Researcher: The nanobody covers a largely helical surface of the endodeoxyribonuclease RusA, where basic side chains flank exposed leucines.

The target is: MISIRLPWPPSNNTYYRNTQSGTLISERGRSYRRSVLQHCLAQGIRRTAGPVRVVIHASPPDRRKRDLDNLLKGLLDSLTKAGAWDDDGLVDDLRIVRGEVKAGGEVLVTIEALA

The starting binder, numbered sequentially rather than by an antibody scheme, is: EVQLAESGGGLVEPGGSLRLSCAASGRISGIFVMGWGRQAPGKQRELVATIFSNGFITYVDSVKGRFTISRDNAKNTVYLQMNSLKPEDTAVYYCNAGSEDGFWGDESSWGQGTQVTVSS

Co-folded model of the target and the binder:
Amino acid sequence: MISIRLPWPPSNNTYYRNTQSGTLISERGRSYRRSVLQHCLAQGIRRTAGPVRVVIHASPPDRRKRDLDNLLKGLLDSLTKAGAWDDDGLVDDLRIVRGEVKAGGEVLVTIEALA
Amino acid sequence: EVQLAESGGGLVEPGGSLRLSCAASGRISGIFVMGWGRQAPGKQRELVATIFSNGFITYVDSVKGRFTISRDNAKNTVYLQMNSLKPEDTAVYYCNAGSEDGFWGDESSWGQGTQVTVSS
């Protein structure tokens, strides 16, 4: 079981942008991918093999109402690109929990191999 | 497409030094991180050191204080200075280059590797 602290992700609508040919990652999304990789490497996060359980504790930056699922696409995509797991199809158990407000926002991601 | 060419491997006695080079060519725009991994026989490839375009550097604990990663942006080349080499450093060393689309994995770029052997 490994844990990583990450910056507050952009919402799904901010992480992606719509174009005539489909949905593409935005510059905010690309910047978040770079930040996630750097945090993973700084915190010593390595790939977890096989199916995983992922638990996310989301500490929002303020008291504004936010749908928790709006964090998931950017966060999970960025962790996949950072190599936290081999493929996002291996996330077999996913939980997200709203935490207390924290200045600037933060997510704590716990990754556990499923036996 | 990115091509990575490693050089500088060889046979050295314990306590010796080697300097690895990795020259990147091709479609190198968008690379923001480069690094070195190594793979000993029968083991999984492990990350050794990374350098980001913003200057951020990481090392695996087993090489801290002995290895130094550096970059020459004009040559698109990353170096790994390996000092105080030990037999357990024996491996094929691979260069890796990453973008926002992936680092370390299948969507990143890998070199062919250069053999480092540390033995008396």

Modeller: All the structures and binding effects here are computed, not measured.

Researcher: Take G to S at position 30, F to H at 32, N to H at 54 and E to L at 100. Binder G30 has no stable contact, F32 rests on target R34 and L37, N54 hydrogen-bonds to Q38, and E100 forms salt bridges with R30 and R34.

Modeller: This variant is expected to be a much weaker binder, with no reliable placement. Leucine cannot pair with arginines, which may contribute.

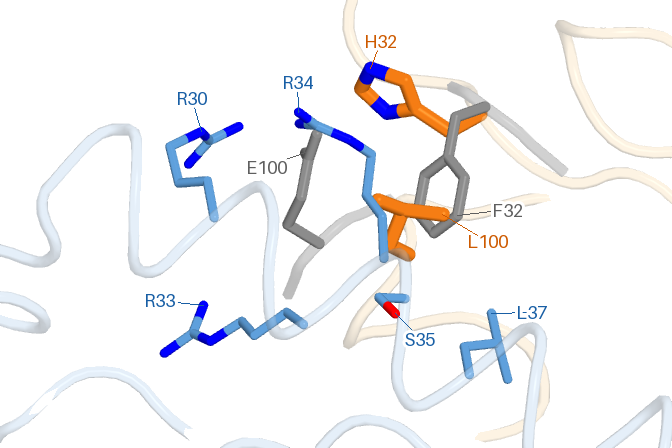
E100L and F32H overlaid on the earlier pose near R30, R34 and L37, with old side chains gray, new ones orange and target residues blue. Dashes in these pictures mark polar contacts in a single prediction; the description keeps to bonds found in a majority of the models.

Researcher: What about N to Q at position 54, F to S at 56, E to Y at 100 and G to Y at 102? F56 covers target Q38 and A42, while G102 grazes K81.

Modeller: Expect a far weaker binder, its position uncertain. Both an acid and a packing ring disappear, and their effects cannot be separated.

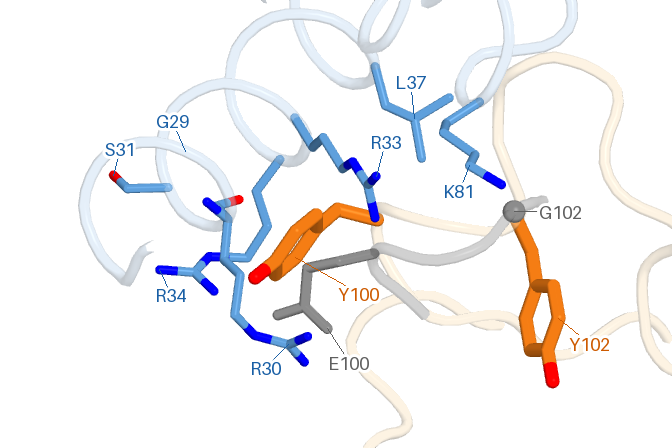
E100Y and G102Y overlaid on the earlier pose near target R30, R34 and K81.

Researcher: And F to D at positions 32 and 103? Both CDR1's F32 and CDR3's F103 lean on target L37.

Modeller: The prediction is a much weaker binder with no settled pose. Despite the basic surroundings, burying carboxylates against leucine is probably costly.

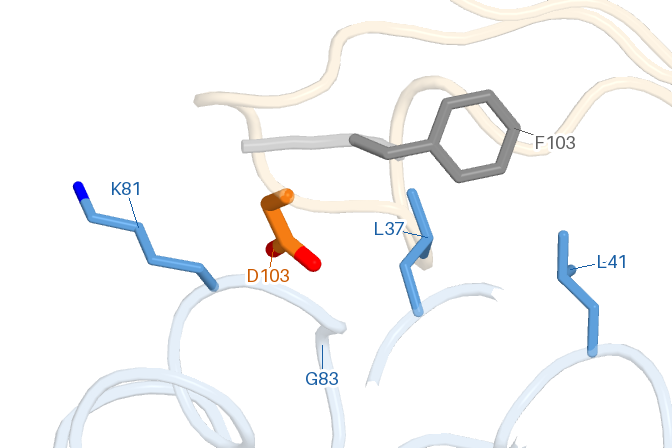
F103D with target L37, L41 and K81.

Researcher: Suppose we make E to D at position 100 and F to P at 103, changing the arginine partner and a ring on target L37.

Modeller: Expected binding is about the same, so the start remains the working design. D100 keeps the salt bridge to target R34, though binder D101 loses its bridge to R33. P103 only brushes K81, but binder W104 now meets L37, perhaps compensating for the ring.

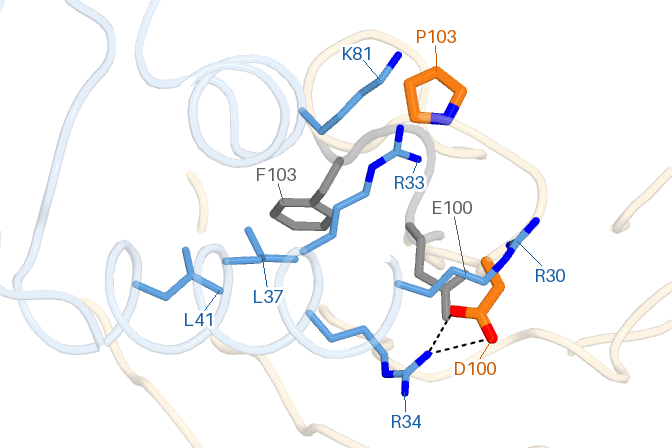
E100D and F103P with target R30, R34 and L37.

Researcher: Consider F to I at position 32 and F to S at 52. In CDR2, F52 spans target L37, Q38 and L41.

Modeller: A far weaker binder is expected, with no dependable pose. Smaller side chains probably leave those leucines poorly covered.

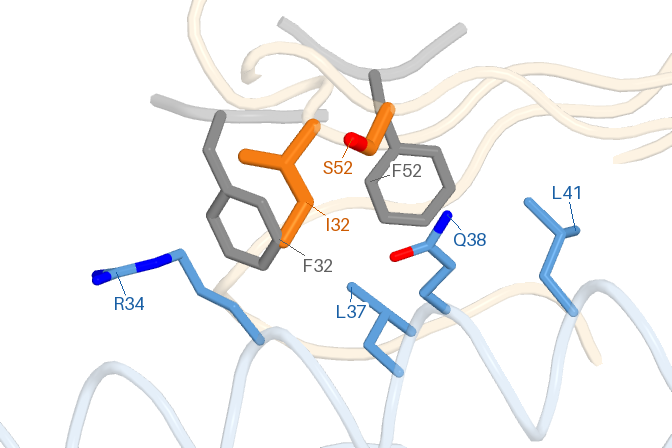
F32I and F52S with target L37, Q38 and L41.

Researcher: In CDR3, take S to T at position 99, E to D at 100, G to T at 102 and G to L at 105. E100 pairs with the arginines, G102 grazes target K81, and the others make no lasting contact.

Modeller: This one is expected to be a stronger binder and becomes the working design. D100 bridges target R30 and R34, L105 skims A82 and G83, and neither threonine makes a stable contact. Binder F103 gains R33 and K81 and W104 gains L37, while D101 loses its R33 bridge. Better loop packing may explain the gain, but no single replacement earns the credit.

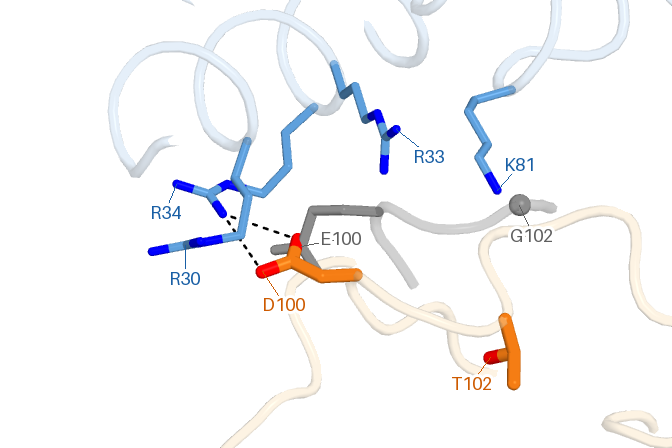
E100D and G102T with target R30, R34 and K81.

Researcher: From there, what of F to H at position 52 and F to E at 103? Both rings touch target L37, with F103 also against R33 and K81.

Modeller: The expected result is a much weaker binder that cannot be placed reliably. These polar side chains likely make poor partners for leucine.

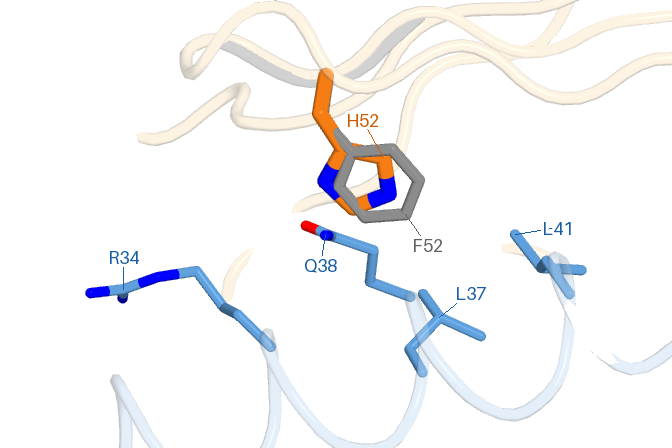
F52H overlaid on the earlier pose near target L37, Q38 and L41.

Researcher: Take N to Y at position 54, T to S at 99, T to G at 102 and L to G at 105. N54 bonds to target Q38, the threonines lack steady partners, and L105 skims A82 and G83.

Modeller: It is expected to be a far weaker binder, with its placement unresolved. Tyrosine may be too bulky for the Q38 bond, although three CDR3 positions also revert.

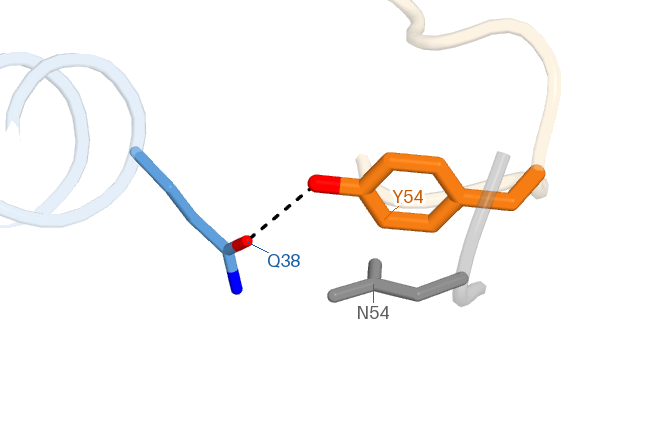
N54Y with target Q38.

Researcher: How about D to G at position 100 and F to Y at 103? D100 bridges target R30 and R34, and F103 touches R33, L37 and K81.

Modeller: Predictions give a much weaker binder. G100 merely grazes R33, and Y103 keeps only K81. Losing the salt bridges is a plausible cause.

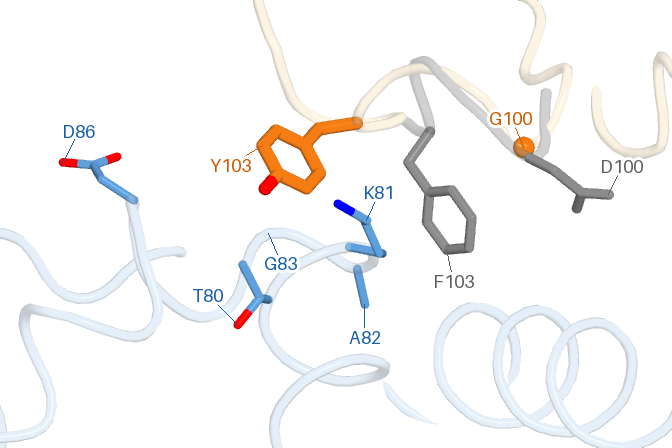
F103Y and D100G near target K81, A82 and G83, with the old binder overlaid on the new pose.

Researcher: And F to P at position 52 with F to L at 103, replacing two rings on target L37?

Modeller: A much weaker binder is predicted, without a trustworthy pose. Nonpolar character alone seems insufficient. Proline offers less surface and could distort CDR2.

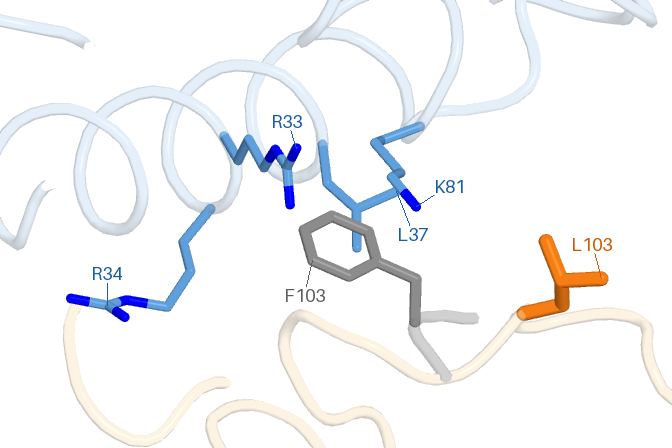
F103L overlaid on the earlier pose near target R33, L37 and K81.

Researcher: Consider F to V at position 52, N to S at 54, F to R at 103 and L to E at 105. The first pair contacts target Q38, and the second lies along K81 to G83.

Modeller: We should expect a far weaker binder, with no clear placement. Valine shrinks the leucine cover, and the new arginine may be repelled by target R33 and K81.

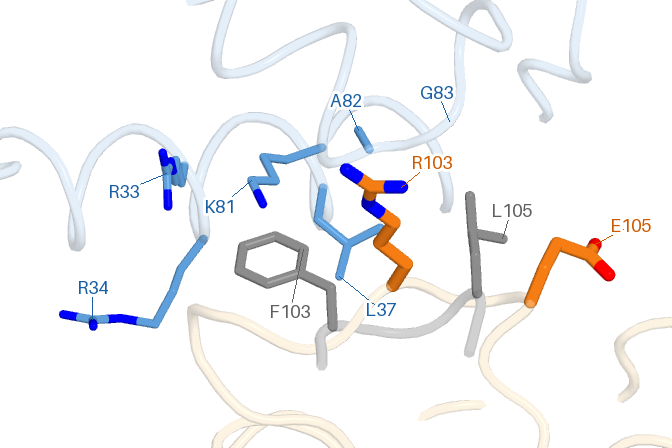
F103R and L105E overlaid on the earlier pose near target R33, K81 and A82.

Researcher: What about G to S at position 30, T to N at 58, F to D at 103 and L to G at 105? G30 has no stable partner, T58 touches target L41 and A42, F103 covers L37, and L105 brushes A82.

Modeller: The variant is expected to be a much weaker binder, its pose uncertain. Stripping nonpolar surface from CDR3 while putting a charge beside L37 may be responsible.

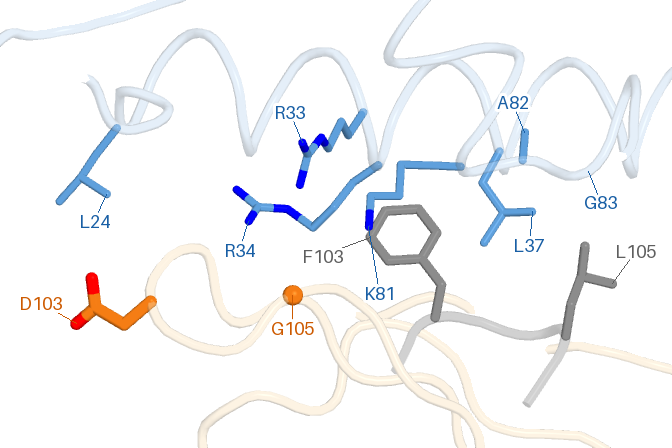
F103D and L105G overlaid on the earlier pose near target L37, K81 and A82.

Researcher: Suppose we make F to L at position 56 and W to Q at 104. F56 covers target Q38 and A42, and W104 rests against L37.

Modeller: That gives a far weaker binder in the predictions. L56 keeps only Q38, Q104 just brushes K81 and A82, and binder F103 loses R33. L105 reaches target L41, but this apparently cannot make up for the missing aromatic surface.

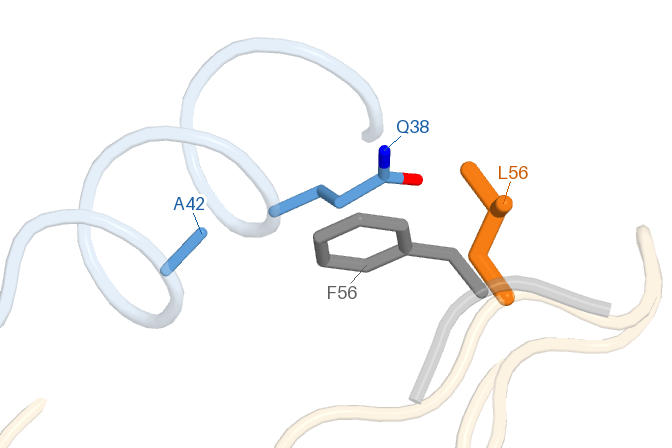
F56L with target Q38 and A42.

Researcher: Take T to N at position 58, T to G at 102, F to D at 103 and L to G at 105. T58 meets target L41 and A42, T102 has no steady contact, F103 covers L37, and L105 skims A82.

Modeller: Again a much weaker binder is expected, with no firm placement. Every variant with D103 fares badly, though that replacement never appears alone.

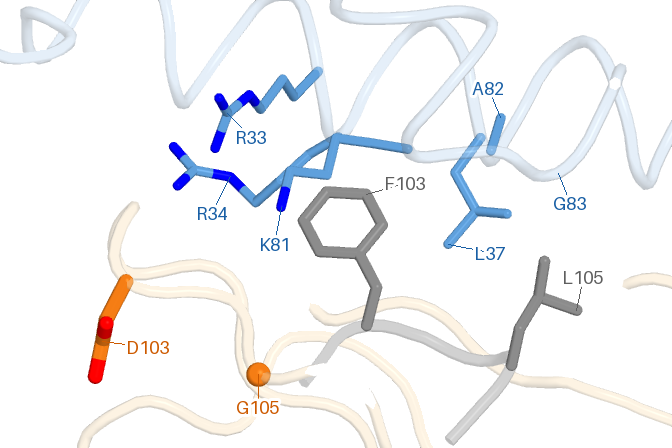
F103D and L105G overlaid on the earlier pose near target R33, L37 and G83.

Researcher: And F to Y at position 32, T to S at 50, D to T at 100 and L to I at 105? The old residues touch target R34 and L37, L41, the arginines, and A82 and G83, respectively.

Modeller: Expect a far weaker binder with no dependable pose. The other replacements are conservative, so suspicion falls on removing the acid.

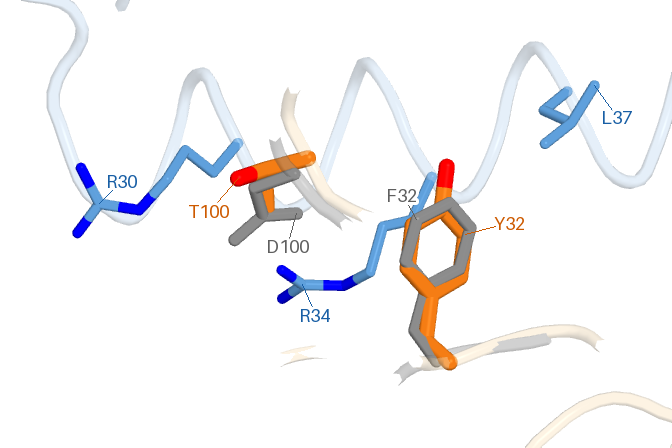
D100T and F32Y with target R30, R34 and L37.

Researcher: What about T to N at position 58 with F to P at 103? T58 lies against target L41 and A42, and F103 against R33, L37 and K81.

Modeller: This variant is expected to be a much stronger binder and becomes the working design. N58 stays against target L41 and hydrogen-bonds to its backbone, while P103 lightly touches K81, A82 and G83. Binder D100 adds a salt bridge to R33, and D101 meets K81. The new bond and a proline-shaped loop may both help, but each replacement also appears in variants that bring no gain, so context seems to matter.

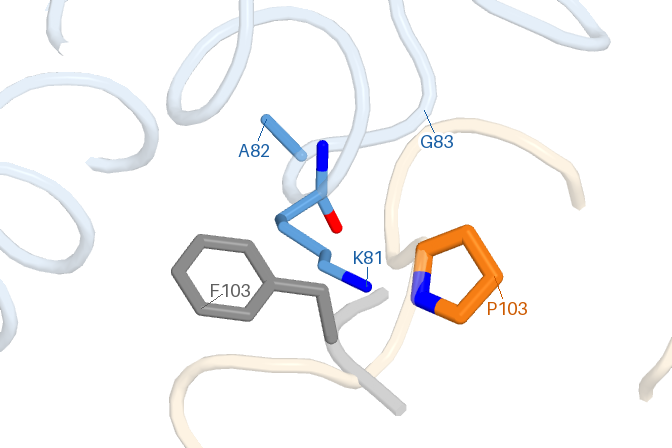
F103P near target K81, A82 and G83, with the old binder overlaid on the new pose.

Researcher: Which design is best overall?

Modeller: That last variant, with a confidently modelled interface and far stronger expected binding than the start: EVQLAESGGGLVEPGGSLRLSCAASGRISGIFVMGWGRQAPGKQRELVATIFSNGFINYVDSVKGRFTISRDNAKNTVYLQMNSLKPEDTAVYYCNAGTDDTPWLDESSWGQGTQVTVSS

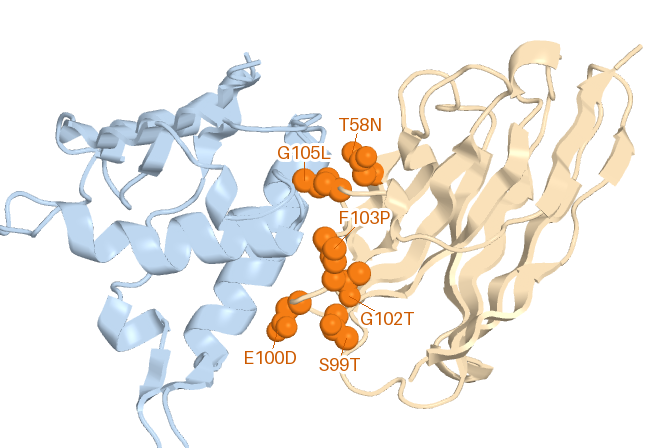
The final complex, with the target pale blue, the binder pale orange and side chains differing from the start as orange spheres.

Researcher: What does this target want from a binder?

Modeller: The predictions favor an acid at binder position 100, facing target R30, R33 and R34, and broad nonpolar cover over L37 and L41 from binder F32, F52 and W104. F56 covers target Q38 and A42, while amides at 54 and 58 bond to Q38 and the L41 backbone.

In the final CDR3, proline suits position 103. Binder L105 lies against target L37, C40 and A82 to A84, and both it and W104 form backbone hydrogen bonds with A82. Binder D106 pairs with target R47, despite sitting near the like-charged D86.

The predictions argue against removing the acid at 100, putting a charge at 103, or making the other aromatic contacts smaller or more polar. Since the replacements always come in groups, each single-position preference remains an inference.